Interviewer: How does a nanobody grip a surface that mixes charged side chains with exposed hydrophobic ones, spread over strands and a helix? That is the problem posed by this site on a UbiC transcription regulator-associated domain-containing protein from Actinomycetes.

The target sequence is: MGDERVVGESAAYIAGNGVRPRDAWAAEAAAAGGTGSQRITFAGAVPATADVAAALGVEAGATVVVRRRLVLLDGAPVETADAYYPQAVAGGTPLAEPSRIPGGAAAFLAGMGLGADRVLEEIHARVPTPDERHVLRLPAGEPVLVLTRLSLAGDGTPFEYAVMTMRSAGRVLRYDLRPGA

The starting nanobody is: QVQLVETGGGLVQPGGSLRLSCTASGFTISDYFMNWVRQAPGKGLEWLSGITPYGGDKYYADSVKGRFTISRDNAKNTLYLQMNSLQPDDTAVYFCAKYRDGLIRQNVDPEKLIWGQGTQVTVSS

Predicted starting complex, target first:
Amino acid sequence: MGDERVVGESAAYIAGNGVRPRDAWAAEAAAAGGTGSQRITFAGAVPATADVAAALGVEAGATVVVRRRLVLLDGAPVETADAYYPQAVAGGTPLAEPSRIPGGAAAFLAGMGLGADRVLEEIHARVPTPDERHVLRLPAGEPVLVLTRLSLAGDGTPFEYAVMTMRSAGRVLRYDLRPGA
Amino acid sequence: QVQLVETGGGLVQPGGSLRLSCTASGFTISDYFMNWVRQAPGKGLEWLSGITPYGGDKYYADSVKGRFTISRDNAKNTLYLQMNSLQPDDTAVYFCAKYRDGLIRQNVDPEKLIWGQGTQVTVSS
Repeated sequence: MGDERVVGESAAYIAGNGVRPRDAWAAEAAAAGGTGSQRITFAGAVPATADVAAALGVEAGATVVVRRRLVLLDGAPVETADAYYPQAVAGGTPLAEPSRIPGGAAAFLAGMGLGADRVLEEIHARVPTPDERHVLRLPAGEPVLVLTRLSLAGDGTPFEYAVMTMRSAGRVLRYDLRPGA
Repeated sequence: QVQLVETGGGLVQPGGSLRLSCTASGFTISDYFMNWVRQAPGKGLEWLSGITPYGGDKYYADSVKGRFTISRDNAKNTLYLQMNSLQPDDTAVYFCAKYRDGLIRQNVDPEKLIWGQGTQVTVSS
């Protein structure tokens, strides 16, 4: 029984020195019989929204660095992925530039002593904004799935807040957990 | 026929302000992420600012952040750039632009852009 749904598993994106590499998305897309790609659409300093500020433990409106990506399946946009960093972490670094980071963002952060000790993920559905409807080519009535991921260093310091806004049709977020591990 | 026409350039004193307009014909700007770029004498293209189709997000290069404001009026099929605190190094031809495929990008790639003839901005005493 064919299933066109793309199954996302957060462990592939969190594990070890793993970046959100193109491999992980490409692998998920290939498992569904498609071709995955992505591109940077913006990187630089922006004022933090209330949600980003709360997540990163900074004041609302404070400067943060964002890296925004458009995620594509067979050339069609299916997700936007925004990674936010405190200014103290990313200001004046390659994270603030719209270019590919050699070795990936996770390796760069690990080289600064910032590896994820704890990750908090939240998932919700909502009505898309008009821009989200346009960018993701959403039909009327289709909600978005939003996955947020907060990465904390060993001392509890938040250093990355990622917001993934996805087309809901054709997407599954799967968790296969070992209780008590 | 896709066409972008920029207006509102001119000579202005340092510290002054100008408002650029860009009127599109042959397409509906509400379908596109729209951009402002500039080219100073003897220099390559510099991306300045971008705005999502419905204005939910606005982006600025560091060189203009806090001084320039992008906006759009989709009903008039028109893009705007409000430029404040102008300095001599803002002297350039200013273009509005979109990508042919309508996808969001902030890297300047001349082969993938559609832009107009531009409007000259000169900041001089």

Designer: It has to match both charge and shape. All the structures and binding effects we discuss are computed, not measured in a laboratory.

Interviewer: The first step changes Gln106 to Lys in the binder's CDR3 loop. The glutamine rests against target Phe42. What happens?

Designer: The variant is predicted to bind much more weakly, with no reliable pose. A positive charge may be a poor substitute for a neutral amide here. The starting design remains the current lead.

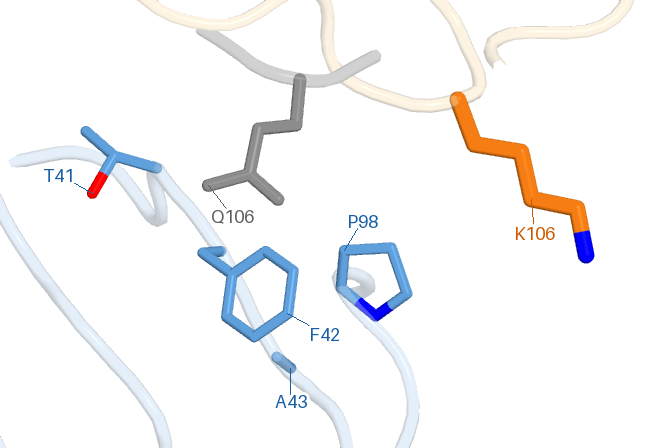
Gln106 to Lys is overlaid on the earlier pose near target Thr41, Phe42 and Pro98, with the old side chain gray, the new one orange and target residues blue. Only one of the repeated predictions is pictured each time, with dashes for its possible hydrogen bonds; the text counts only contacts that most of the models share.

Interviewer: What about Asp31 to Tyr in CDR1 with Tyr54 to Trp in CDR2? Their backbones hydrogen-bond to target His134 and Asp131 respectively, and Tyr54 lies against target Pro130 and Asp131.

Designer: Much weaker binding is predicted, and the binder's placement is uncertain. The larger rings may crowd the helix, though either edit could be responsible.

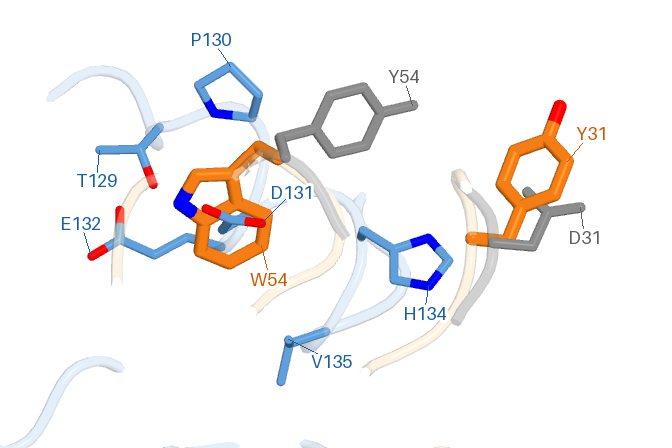
Asp31 to Tyr and Tyr54 to Trp are overlaid on the earlier pose near target Pro130, Asp131 and His134.

Interviewer: Suppose Asp31, by target His134, goes to Ser, while CDR2's Tyr59, against target Phe42 and Arg68, goes to Trp?

Designer: That pair is also predicted to bind far more weakly, without a dependable pose. Tryptophan might fit badly, but its effect cannot be separated from the serine's.

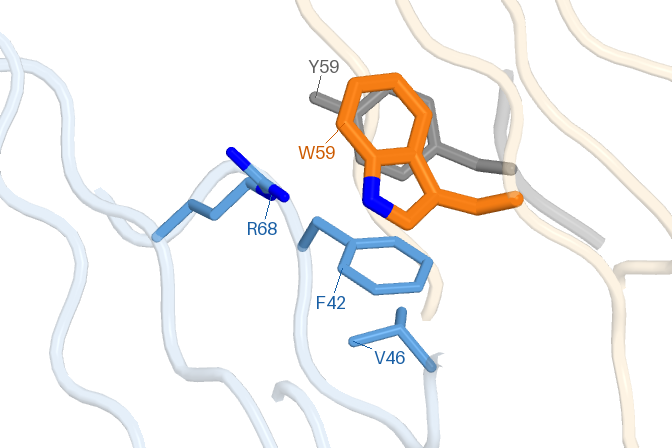
Tyr59 to Trp appears beside target Phe42, Val46 and Arg68.

Interviewer: Next are Arg105 to Thr and Lys112 to Asn, both in CDR3. Arg105 sits near target Arg39, and Lys112 has no lasting contact.

Designer: This design is predicted to bind more tightly and becomes the current lead. Thr105 grazes target Thr41, while Asn112 finds no steady partner. Relief of repulsion between the arginines is a plausible reason, although both edits remove positive charge.

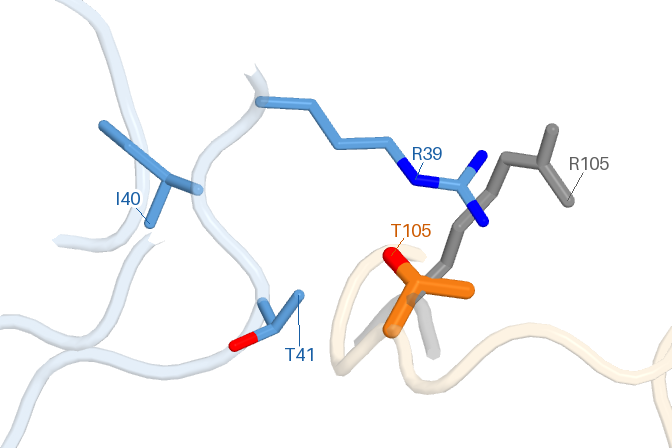
Arg105 to Thr is shown with target Arg39, Ile40 and Thr41.

Interviewer: And Ile104 to Gly with Thr105 back to Arg? Ile104 leans on target Thr41, which Thr105 only brushes.

Designer: The prediction is that it binds more weakly. Gly104 just reaches target Thr41 and Phe42, and Arg105 holds no steady contact. Lost packing, a floppier loop or the restored charge could each contribute.

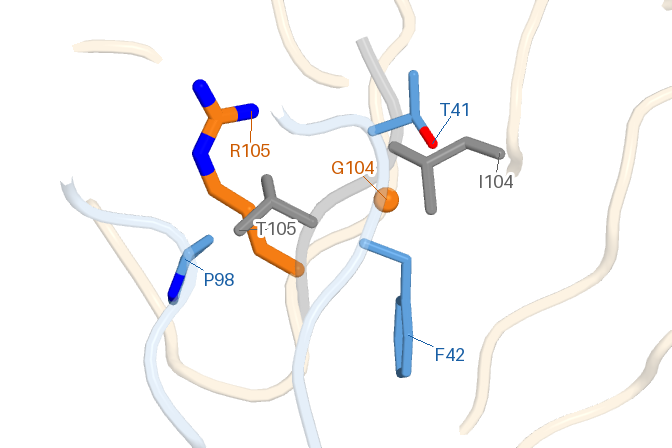
Ile104 to Gly and Thr105 to Arg appear near target Thr41 and Phe42, with the old binder overlaid on the new pose.

Interviewer: This step pairs Asp31 to Tyr with CDR3's Asp101 to Thr. Asp31 has its backbone bond to target His134, and Asp101 forms a salt bridge with target Arg39.

Designer: It is predicted to bind much more weakly, and no trustworthy pose emerges. Threonine cannot make that salt bridge, but Tyr31 also appears in an earlier setback, so the cause is unresolved.

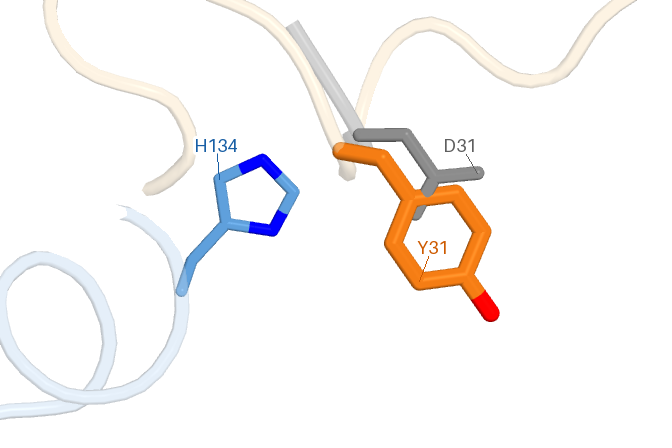
Asp31 to Tyr is overlaid on the earlier pose beside target His134.

Interviewer: What if Asp101 goes to Trp and Ile104 to Lys, where they meet target Arg39 and Thr41 respectively?

Designer: Predicted binding is far weaker, again with no settled pose. Removing an acid and adding a base near target Arg39 probably makes a poor charge match.

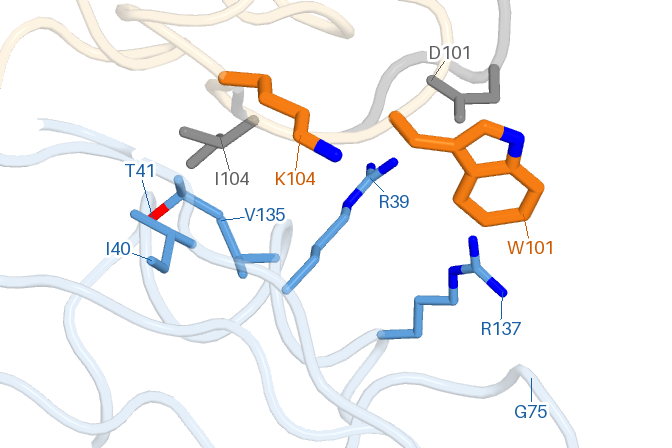
Asp101 to Trp and Ile104 to Lys are overlaid on the earlier pose near target Arg39, Thr41 and Arg137.

Interviewer: Now take Tyr59 to Phe with CDR3's Leu103 to Ile. Tyr59 touches target Phe42 and Arg68, hydrogen-bonding to the latter, while Leu103 contacts target Arg39 and Leu70.

Designer: The variant is predicted to bind about as tightly, so the current lead stays. Phe59 keeps the packing without the hydrogen bond, and Ile103 shifts to target Thr41. The ring may matter more than its hydroxyl, unless the edits offset each other.

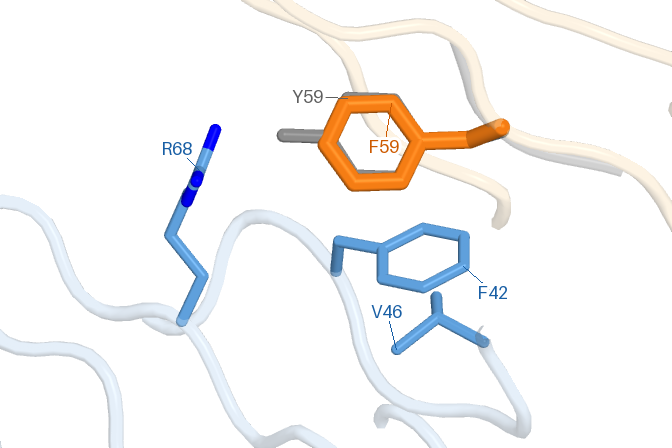
Tyr59 to Phe is shown among target Phe42, Val46 and Arg68.

Interviewer: How about Pro53 to Gln alone? That CDR2 proline sits against target His134.

Designer: This single edit is predicted to make the nanobody bind much more weakly. There is no reliable pose to inspect, but proline's compact, rigid ring may shape the loop to fit the helix.

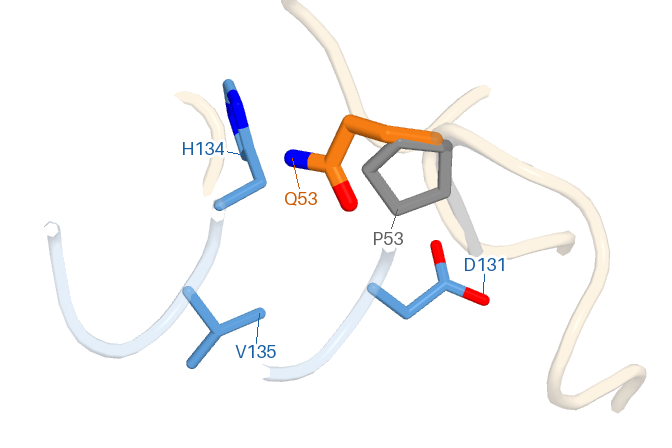
Pro53 to Gln appears beside target Asp131, His134 and Val135.

Interviewer: Then come Phe33 to Ala in CDR1 and Tyr99 to Asp in CDR3. Neither old residue touches the target consistently.

Designer: Tighter binding is predicted, and both edits enter the current lead. Asp99 forms a salt bridge with target Arg39, a likely contributor, though Ala33 could help without steady contact. Binder Pro53 gains target Val135, Leu103 gains target Thr41, and Asn107 hydrogen-bonds to the backbone of target Pro98. Meanwhile, the binder loses Asp31's backbone bond, Tyr54's packing against target Asp131, and a bond from framework Lys65 to target Ala45.

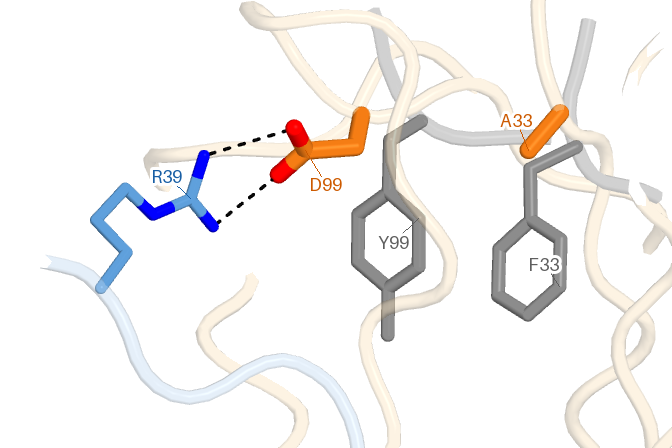
Tyr99 to Asp and Phe33 to Ala are shown with target Arg39.

Interviewer: What follows from Pro53 to His with Thr105 to His? The proline now nestles against target Asp131, His134 and Val135, and the threonine skims target Arg39 and Thr41.

Designer: That design is predicted to bind far more weakly. His53 touches target His134 and makes a backbone bond to target Asp131, but no longer packs against Val135. His105 has no stable partner, and binder Thr52 and Leu103 lose some packing. This fits a preference for proline, without isolating it.

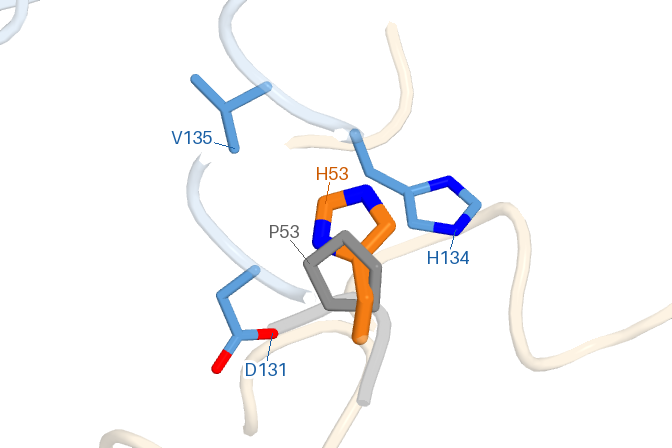
Pro53 to His is shown against target Asp131, His134 and Val135.

Interviewer: And Asp99 to Gly with Asn112 to Arg? Asp99 bridges to target Arg39, which Asn112 scarcely reaches.

Designer: The pair is predicted to bind much more weakly. Neither new residue holds the target, and Pro53 loses target Val135, although the earlier contacts of binder Asp31, Tyr54 and Lys65 return. The missing salt bridge and added positive charge are both plausible causes.

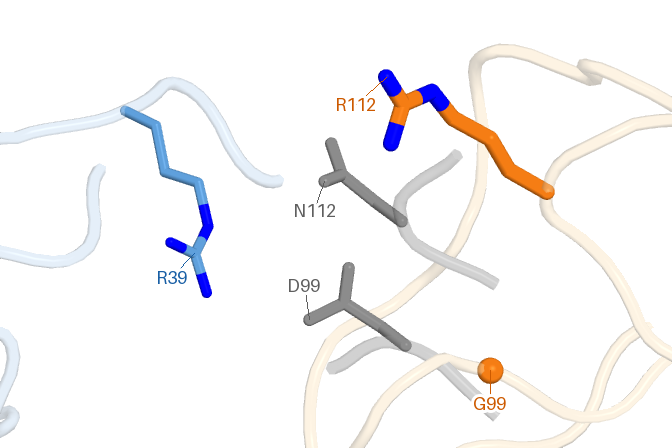
Asp99 to Gly and Asn112 to Arg appear with target Arg39.

Interviewer: Consider Asp31 to Phe with Pro53 to Asp. Asp31 lightly touches target His134, and Pro53 has its contacts along that helix.

Designer: Far weaker binding is expected, with no convincing pose. Besides removing the proline, the step puts an acid near target Asp131, which may repel it. Phe31 could also contribute.

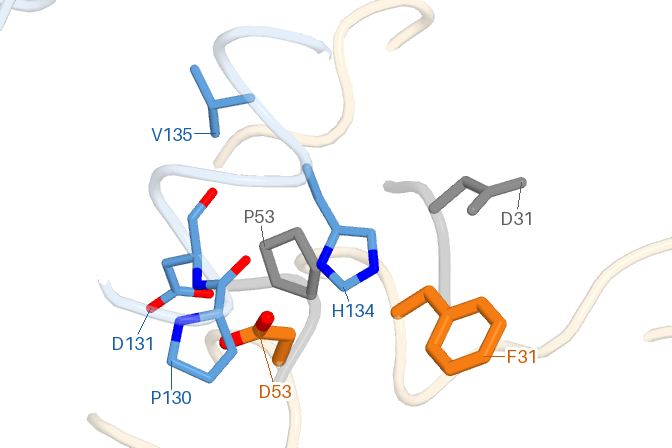
Pro53 to Asp and Asp31 to Phe are shown near target Asp131, His134 and Val135.

Interviewer: What does Leu103 to Val do by itself? The leucine lies against target Arg39, Thr41 and Leu70.

Designer: The valine design is predicted to bind more tightly and becomes the current lead. Val103 keeps target Thr41 and Leu70 but leaves Arg39, which now hydrogen-bonds to binder Thr105. Binder Asp101 gains packing against target Leu70, and binder Asp57 forms a salt bridge with target Arg68. The shorter side chain seems to let its neighbours settle closer.

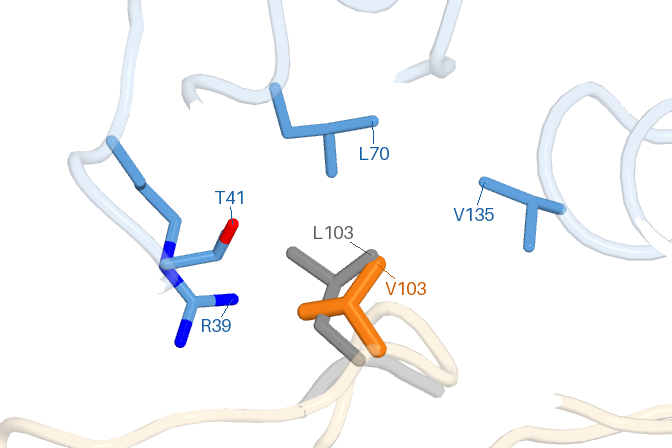
Leu103 to Val appears among target Arg39, Thr41 and Leu70.

Interviewer: How do Gln106 to Tyr and Asn107 to Tyr fare? Gln106 pairs backbone to backbone with target Thr41, bonds to the backbone of target Ala43, and touches target Phe42 and Pro98. Asn107 rests on that proline and bonds to its backbone.

Designer: The variant is predicted to bind much more weakly and cannot be placed with confidence. Bulky rings probably cannot reproduce the amides' hydrogen bonds.

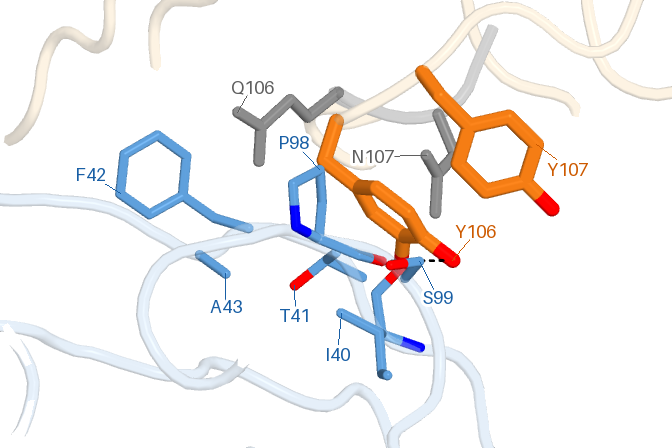
Gln106 to Tyr and Asn107 to Tyr are shown near target Thr41, Phe42, Ala43 and Pro98.

Interviewer: And Gly56 to Ile in CDR2, where the glycine's backbone hydrogen-bonds to target Asp131?

Designer: It is predicted to bind far more weakly. Ile56 keeps the bond and adds packing there, and binder Tyr54 and Lys65 gain hydrogen bonds. However, binder Asp57 loses target Arg68 and sits near target Asp131. The added side chain may distort the loop, trading attraction for repulsion.

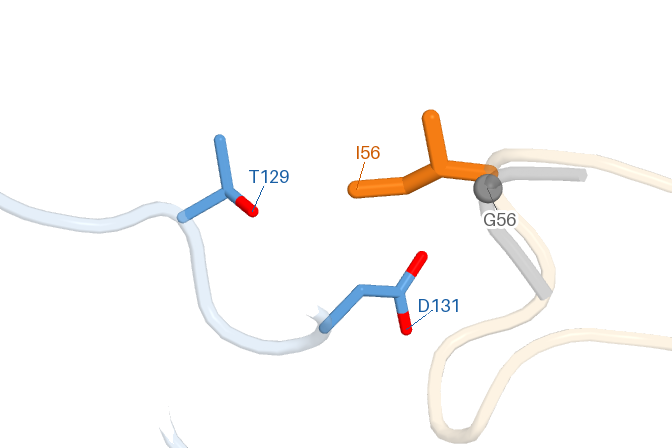
Gly56 to Ile appears beside target Thr129 and Asp131.

Interviewer: Which design comes out best overall?

Designer: The one carrying Phe33 to Ala, Tyr99 to Asp, Leu103 to Val, Arg105 to Thr and Lys112 to Asn. It is predicted to bind much more tightly than the start, with a confidently modelled interface.

Its sequence is: QVQLVETGGGLVQPGGSLRLSCTASGFTISDYAMNWVRQAPGKGLEWLSGITPYGGDKYYADSVKGRFTISRDNAKNTLYLQMNSLQPDDTAVYFCAKDRDGVITQNVDPENLIWGQGTQVTVSS

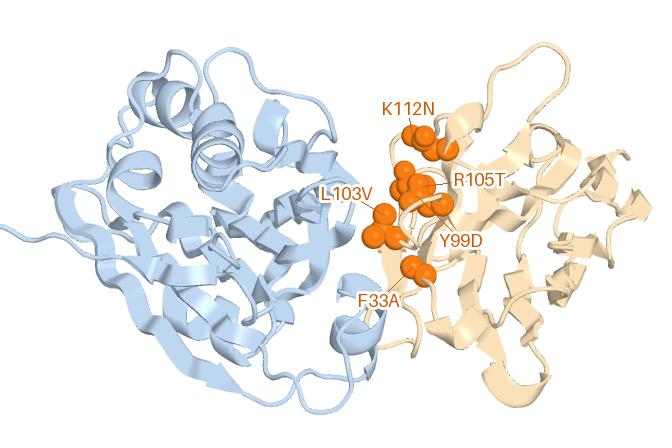
The final complex shows the target in pale blue and the binder in pale orange, with side chains that differ from the start as orange spheres.

Interviewer: So what does this target want from a binder?

Designer: Around target Arg39, the predictions favor acids at binder positions 99 and 101 and a small polar residue at 105. Along the strands, they favor a compact hydrophobic valine at 103 against target Thr41 and Leu70, and tyrosine or perhaps phenylalanine at 59 against target Phe42 and Arg68, with binder Asp57 pairing with that arginine. Amides at binder 106 and 107 reach the target's backbone, while binder Pro53 and Gly56 suit the helix.

They disfavor added positive charge in CDR3, replacing that proline or glycine, and bulky rings at close contacts, though the evidence on charge and rings comes largely from paired edits.